The target is a DUF7079 domain-containing protein from Pseudomonadaceae, and the sequence shown may be a single domain of it. Its site spans several helices and loops, with a mix of charged, polar and hydrophobic side chains.

Target sequence: MPGKQALPPPDAARVALWAAFSELFLDTDISADTHRFVARRIIESGLPPETVLQVLWLEVFPALCDNLRVVAGEWAGFNDEWLSERVASIAAGEVNAYAPFALVTVNQVIKAIETQWELCAACLPASYRDLRRPSNQQIKRLGVIGRVTARD

Starting design, a 92-residue minibinder: RRRGSRRDREERRELRAGRRRRERIVPFELRDGRDVEFDPSSPASLRELLRSLDRENLRLFREAVLAGEEFLHSPESKAHVRWILDQIDRLL

All structures and binding outcomes here are computed, not measured. Each variant carries swaps in the binder and is compared with the working design, the best one so far.

## Glu63→Ala

True or false: the Glu63→Ala variant would outperform the working design in binding the target. False, the two are predicted to tie. In the binder's third helix, glutamate and alanine both only graze target Phe101, so there seems little to lose. Glu63 stays.

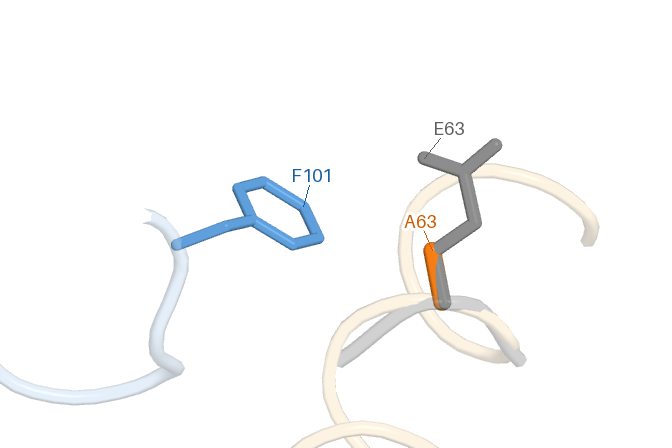
Glu63→Ala beside target Phe101, with the old side chain gray, the new one orange and target residues blue. These views use one predicted model apiece and draw its polar contacts as dashes; the text counts only contacts that most of the models share.

## Leu15→His

Would Leu15→His make this binder worse at binding or better? Worse, by prediction. Leucine, in the binder's first helix, rests against target Asp33, Thr34 and Phe37, whereas histidine holds no lasting contact. A flat, polar ring is probably a poor substitute for leucine's hydrophobic branch here, and Leu15 remains.

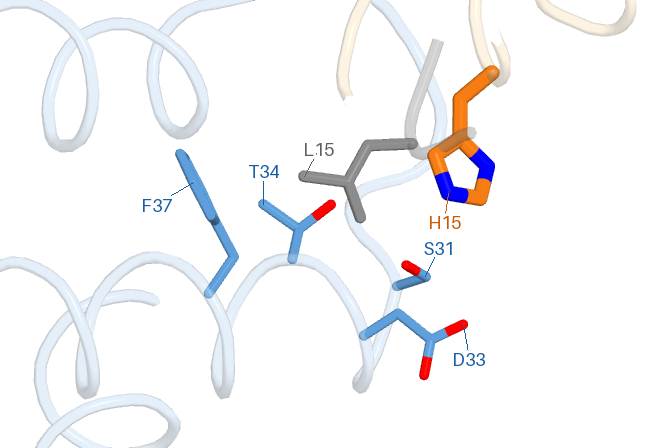
Leu15→His with target Asp33, Thr34 and Phe37.

## Phe38→Tyr

True or false: Phe38→Tyr would cost the binder some binding. True, a loss is predicted. Phenylalanine, on the binder's second strand, lies against target Leu103. Tyrosine instead touches target Val71 and hydrogen-bonds to its backbone. The new bond apparently does not repay the lost hydrophobic contact, and the swap is dropped.

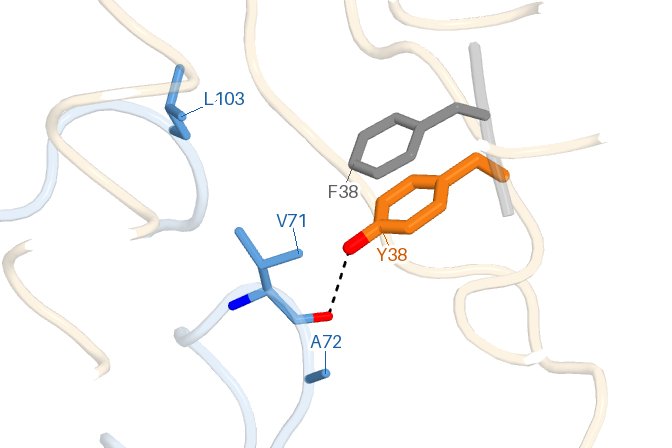
Phe38→Tyr with target Val71, Ala72 and Leu103.

## Glu11→Arg + Arg16→Met

Following Glu11→Arg + Arg16→Met, how does the binder compare with the working design? It is expected to bind worse. Both positions lie in the first helix. Binder position 11 still touches target Phe37, but its salt bridge with target Arg40 becomes a meeting of positive charges.

Binder Arg16 bridges to target Glu23 and touches Gly77, while methionine merely brushes target Ala76. Either disruption could be responsible, and neither swap is kept.

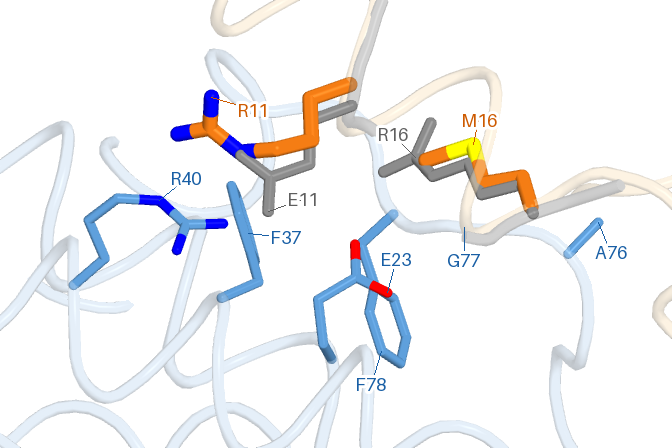
Glu11→Arg + Arg16→Met with target Glu23, Phe37, Arg40, Ala76 and Gly77.

## Glu63→Phe

Good or bad for binding: Glu63→Phe? Neither, in the model. The ring settles against target Phe101, which glutamate only skims. With small, acidic and aromatic side chains faring alike, this binder position seems to matter little. The working design is unchanged.

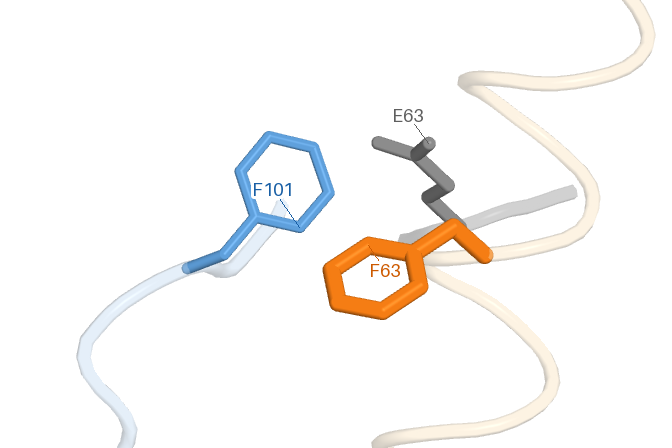
Glu63→Phe beside target Phe101.

## Ala64→Thr

Is the Ala64→Thr variant an upgrade or a downgrade for binding? A predicted upgrade, and it becomes the working design. In the binder's third helix, alanine touches target Phe101, while threonine meets target Leu103. The larger, branched side chain may fill this hydrophobic patch better, though its partner varies in later models.

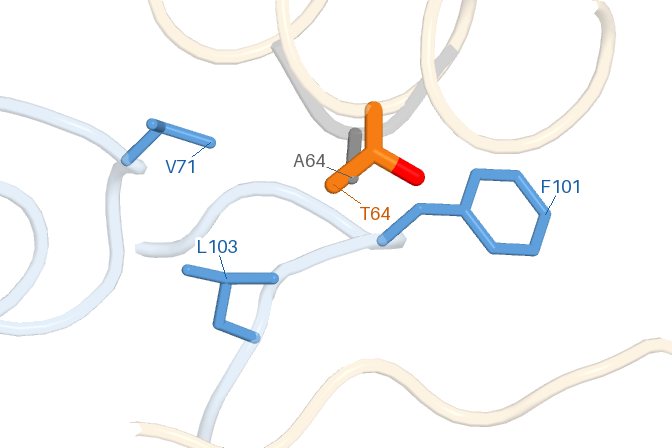
Ala64→Thr with target Val71, Phe101 and Leu103.

## Arg22→Lys

True or false: Arg22→Lys would outperform the working design. False, the prediction is about even. From the loop after the binder's first helix, arginine forms a salt bridge with target Asp29 and hydrogen-bonds to the backbone of target Leu26 and Thr28.

Lysine gives these up but keeps the backbone-to-backbone bond with target Asp27 and the contact with Thr28, which may be what counts. Arg22 stays.

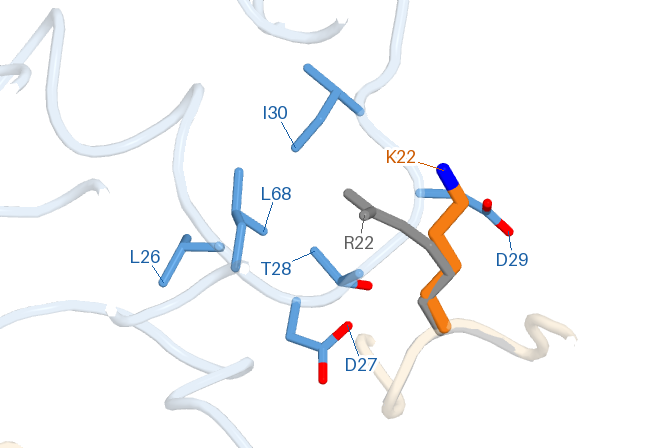
Arg22→Lys with target Leu26, Asp27, Thr28 and Asp29.

## Val65→Ile + Phe71→Leu

Would Val65→Ile + Phe71→Leu make binding worse or better? Worse, as modelled, so both swaps are set aside. In the binder's third helix, isoleucine touches target Val71 just as valine does. Binder Phe71 nestles among target Leu64, Asp66, Asn67, Trp82 and Arg86, but leucine reaches only Asp66. Losing the broad ring is the likelier cause, although neither swap is tested alone.

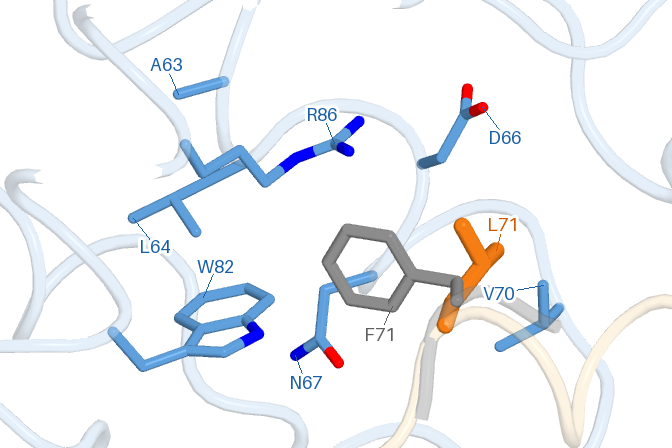
Phe71→Leu with target Leu64, Asp66, Asn67, Trp82 and Arg86.

## Arg20→Leu + Arg22→Tyr

True or false: Arg20→Leu + Arg22→Tyr would cost some binding. True, predicted binding falls, and the pair is discarded. Binder Arg20 uses its backbone to hydrogen-bond with target Thr28, whereas leucine only grazes target Thr28 and Trp75. Tyrosine leans on target Thr28 and Asp29 but loses Arg22's polar bonds, including the backbone link to target Asp27.

Binder Arg12 also loses its bridge to target Glu23, and binder Arg19 leaves target Trp75. The loop may have shifted, through either swap or both.

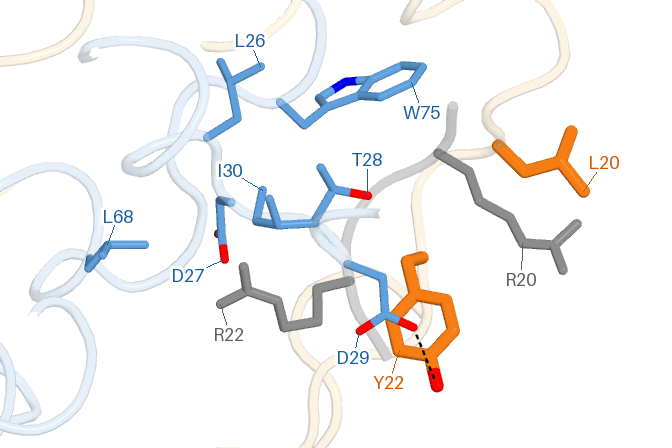
Arg20→Leu + Arg22→Tyr with target Asp27, Thr28, Asp29 and Trp75.

## Arg20→Lys

Following Arg20→Lys, how does binding compare with the working design? It is predicted to be comparable. Lysine preserves the positive charge and the loop's hydrogen bond to target Thr28. That bond comes from the binder's backbone, which plausibly explains the tolerance. Arg20 is retained.

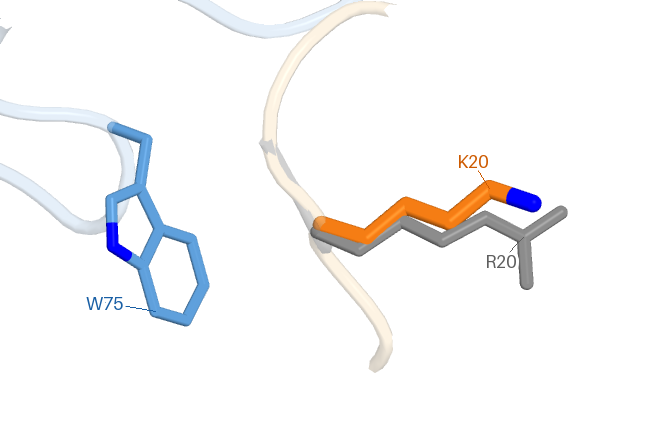
Arg20→Lys near target Trp75.

## Leu72→Ile

Good or bad for binding: Leu72→Ile? Good, by prediction, and it joins Thr64 in the working design. In the loop after the binder's third helix, both side chains touch target Gly73 and Glu74, so their own contacts do not explain the gain. Isoleucine branches closer to the backbone and might steady the loop. Elsewhere, binder Arg7 gains a salt bridge with target Glu44.

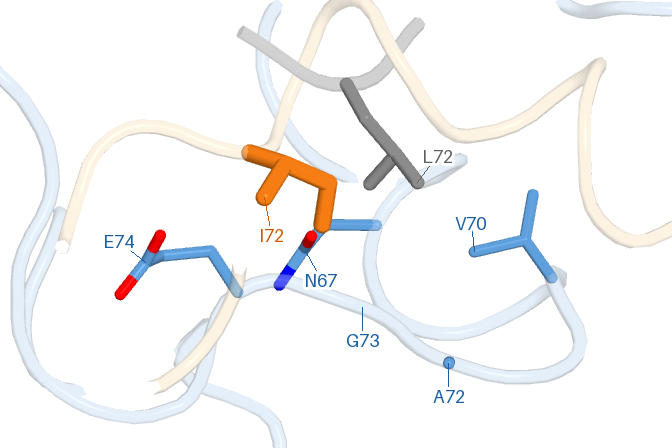
Leu72→Ile with target Ala72, Gly73 and Glu74.

## Phe61→Trp

For binding, is Phe61→Trp an upgrade or a downgrade? A large predicted downgrade, so Phe61 stays. Either ring reaches target Val71 from the binder's third helix, but with tryptophan, binder Pro40 loses touch with that valine. The bulkier ring may crowd its neighbors, though the contacts hardly account for so steep a drop.

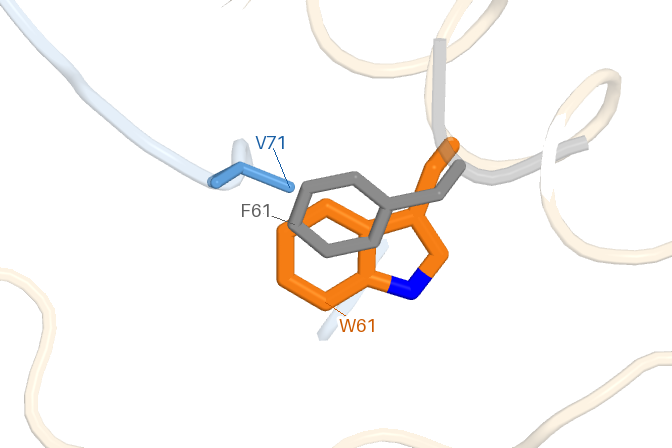
Phe61→Trp beside target Val71.

## Arg21→Pro + Val81→Asn

True or false: Arg21→Pro + Val81→Asn would outperform the working design. True, it is predicted to bind better, and both swaps are carried forward. Binder Arg21 bridges to target Asp27, hydrogen-bonds to the backbone of target Gly73 and touches target Ala72 and Trp75. Proline keeps only Trp75, but may stiffen the binder's loop.

In the binder's fourth helix, Val81 scarcely reaches target Ala72, while asparagine's amide hydrogen-bonds to that residue's backbone. The gain cannot be assigned to either swap alone.

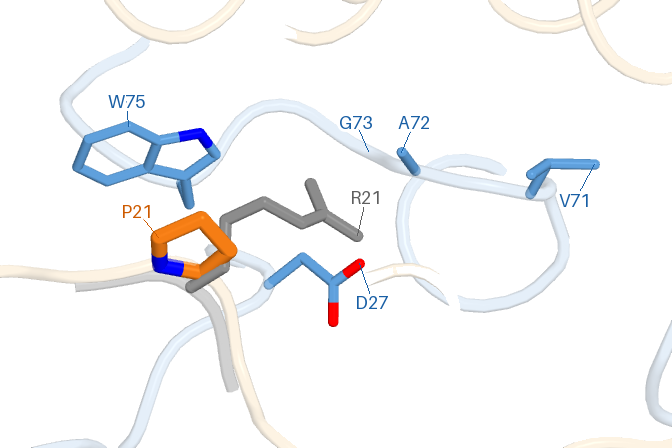
Arg21→Pro with target Asp27, Ala72, Gly73 and Trp75.

## Arg12→Lys

Would Arg12→Lys make binding worse or better? Neither, the model suggests. From the binder's first helix, arginine bridges to target Glu23 and Asp80 and rests against target Phe37. Lysine keeps only the Asp80 bridge, so a positive charge near that acid may suffice. Arg12 remains.

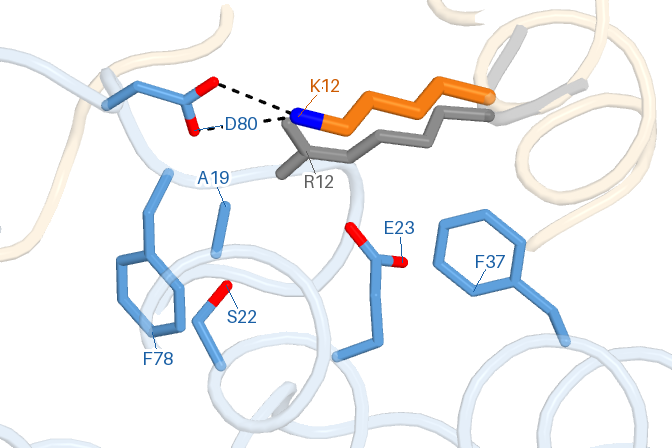
Arg12→Lys with target Glu23, Phe37 and Asp80.

## Arg24→Tyr + Ile72→Tyr

True or false: Arg24→Tyr + Ile72→Tyr would cost some binding. True, the predicted loss is large, and neither swap is adopted. At binder loop position 24, a salt bridge with target Asp27 gives way to a neutral hydrogen bond and ring contact. At binder position 72, tyrosine touches target Ala72 and Gly73, leaving Glu74.

Binder Val26 also parts from target Leu103, and binder Ser77 loses its bond to the backbone of target Trp75. Lost charge, added bulk or both could be to blame.

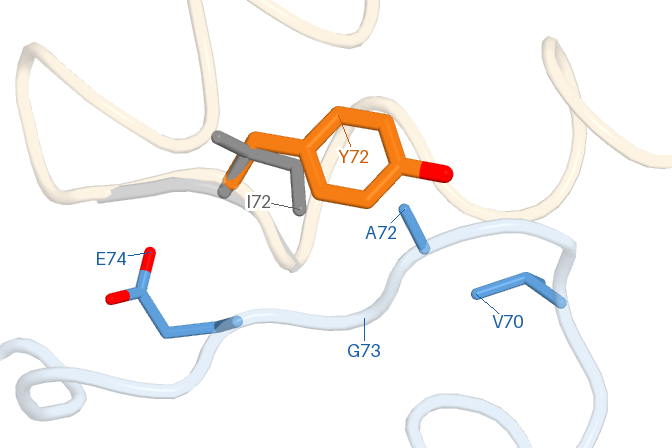
Ile72→Tyr with target Ala72, Gly73 and Glu74.

## Arg22→Asn

Following Arg22→Asn, how does the binder compare with the working design? It is expected to bind comparably, and Arg22 stays. Asparagine drops the bonds to the backbone of target Leu26 and Thr28, but still touches target Asp27 and Thr28 and pairs backbones with Asp27. As with lysine, the main chain seems more important here than arginine's tip.

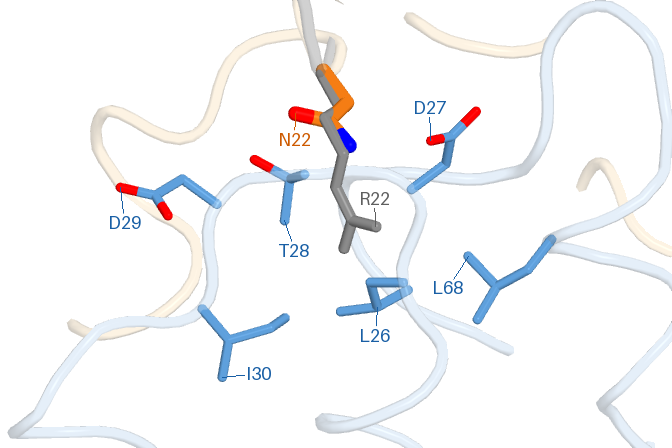
Arg22→Asn with target Leu26, Asp27 and Thr28.

## Ser77→Asp

Good or bad for binding: Ser77→Asp? Bad, by prediction, so it is dropped. Serine, in the binder's fourth helix, hydrogen-bonds to target Glu74 and Trp75. Aspartate still bonds to Trp75 but sets a negative charge beside Glu74, and binder Ser74 also loses a bond to that glutamate. Repulsion is a likely cause.

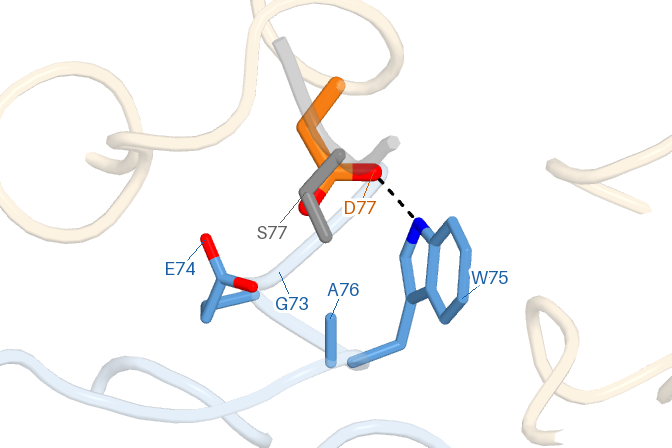
Ser77→Asp with target Glu74 and Trp75.

## Ser77→Arg

For binding, is Ser77→Arg an upgrade or a downgrade? Neither, it is a predicted sideways move, and Ser77 stays. Arginine trades serine's hydrogen bonds for contact along target Ala72, Gly73, Glu74 and Trp75, without forming a salt bridge. The position evidently has room, which suggests that aspartate's trouble is charge rather than size.

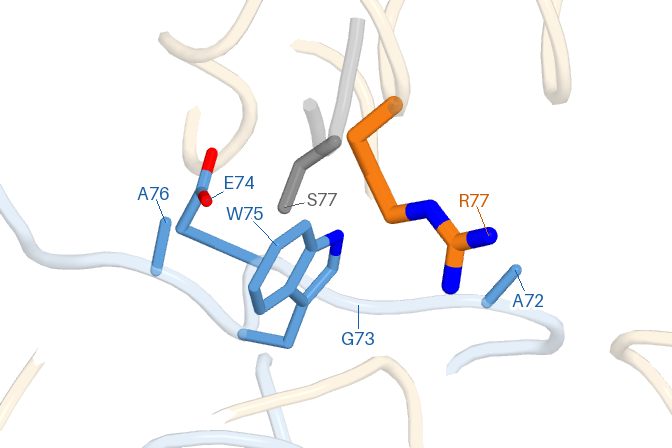
Ser77→Arg with target Ala72, Gly73, Glu74 and Trp75.

## The final design

The best design carries Arg21→Pro + Ala64→Thr + Leu72→Ile + Val81→Asn. It is predicted to bind far better than the start, with a confidently modelled interface.

Final sequence: RRRGSRRDREERRELRAGRRPRERIVPFELRDGRDVEFDPSSPASLRELLRSLDRENLRLFRETVLAGEEFIHSPESKAHNRWILDQIDRLL

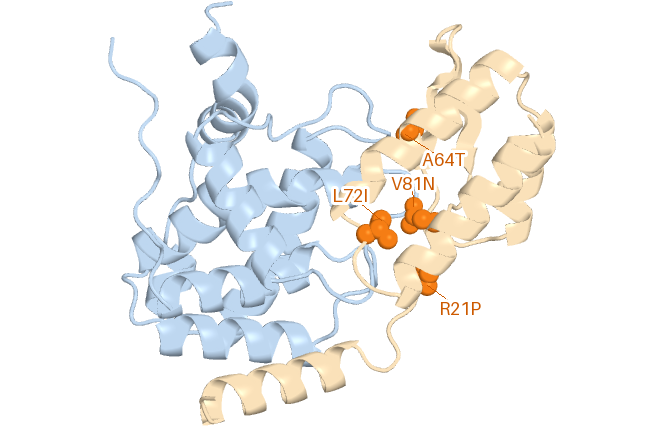
The whole final complex, with the target pale blue, the binder pale orange and side chains that differ from the start as orange spheres.

## What this target wants

The predictions favor well-fitted hydrophobic side chains. Binder Leu15 lies against target Phe37, while binder Phe38, Phe61 and Thr64 gather around target Val71, with Phe38 also reaching Leu103. Binder Phe71 spreads across the patch near target Trp82, and isoleucine beats leucine at binder position 72.

They also favor complementary charges: a positive residue at binder position 12 for target Asp80 and, on evidence from paired swaps only, Glu11 facing target Arg40 and Arg24 facing target Asp27. Binder positions 20 and 22 seem to need their backbone bonds to target Thr28 and Asp27 more than they need arginine. Binder Pro21 and Asn81 are favored as a pair, and position 63 is permissive.

In the binder, the predictions argue against histidine at 15, tyrosine at 38, an acid at 77 and especially tryptophan at 61. They also disfavor the tyrosine pair at 24 and 72, and any combination that unseats the ring at 71 or the loop's backbone bonds.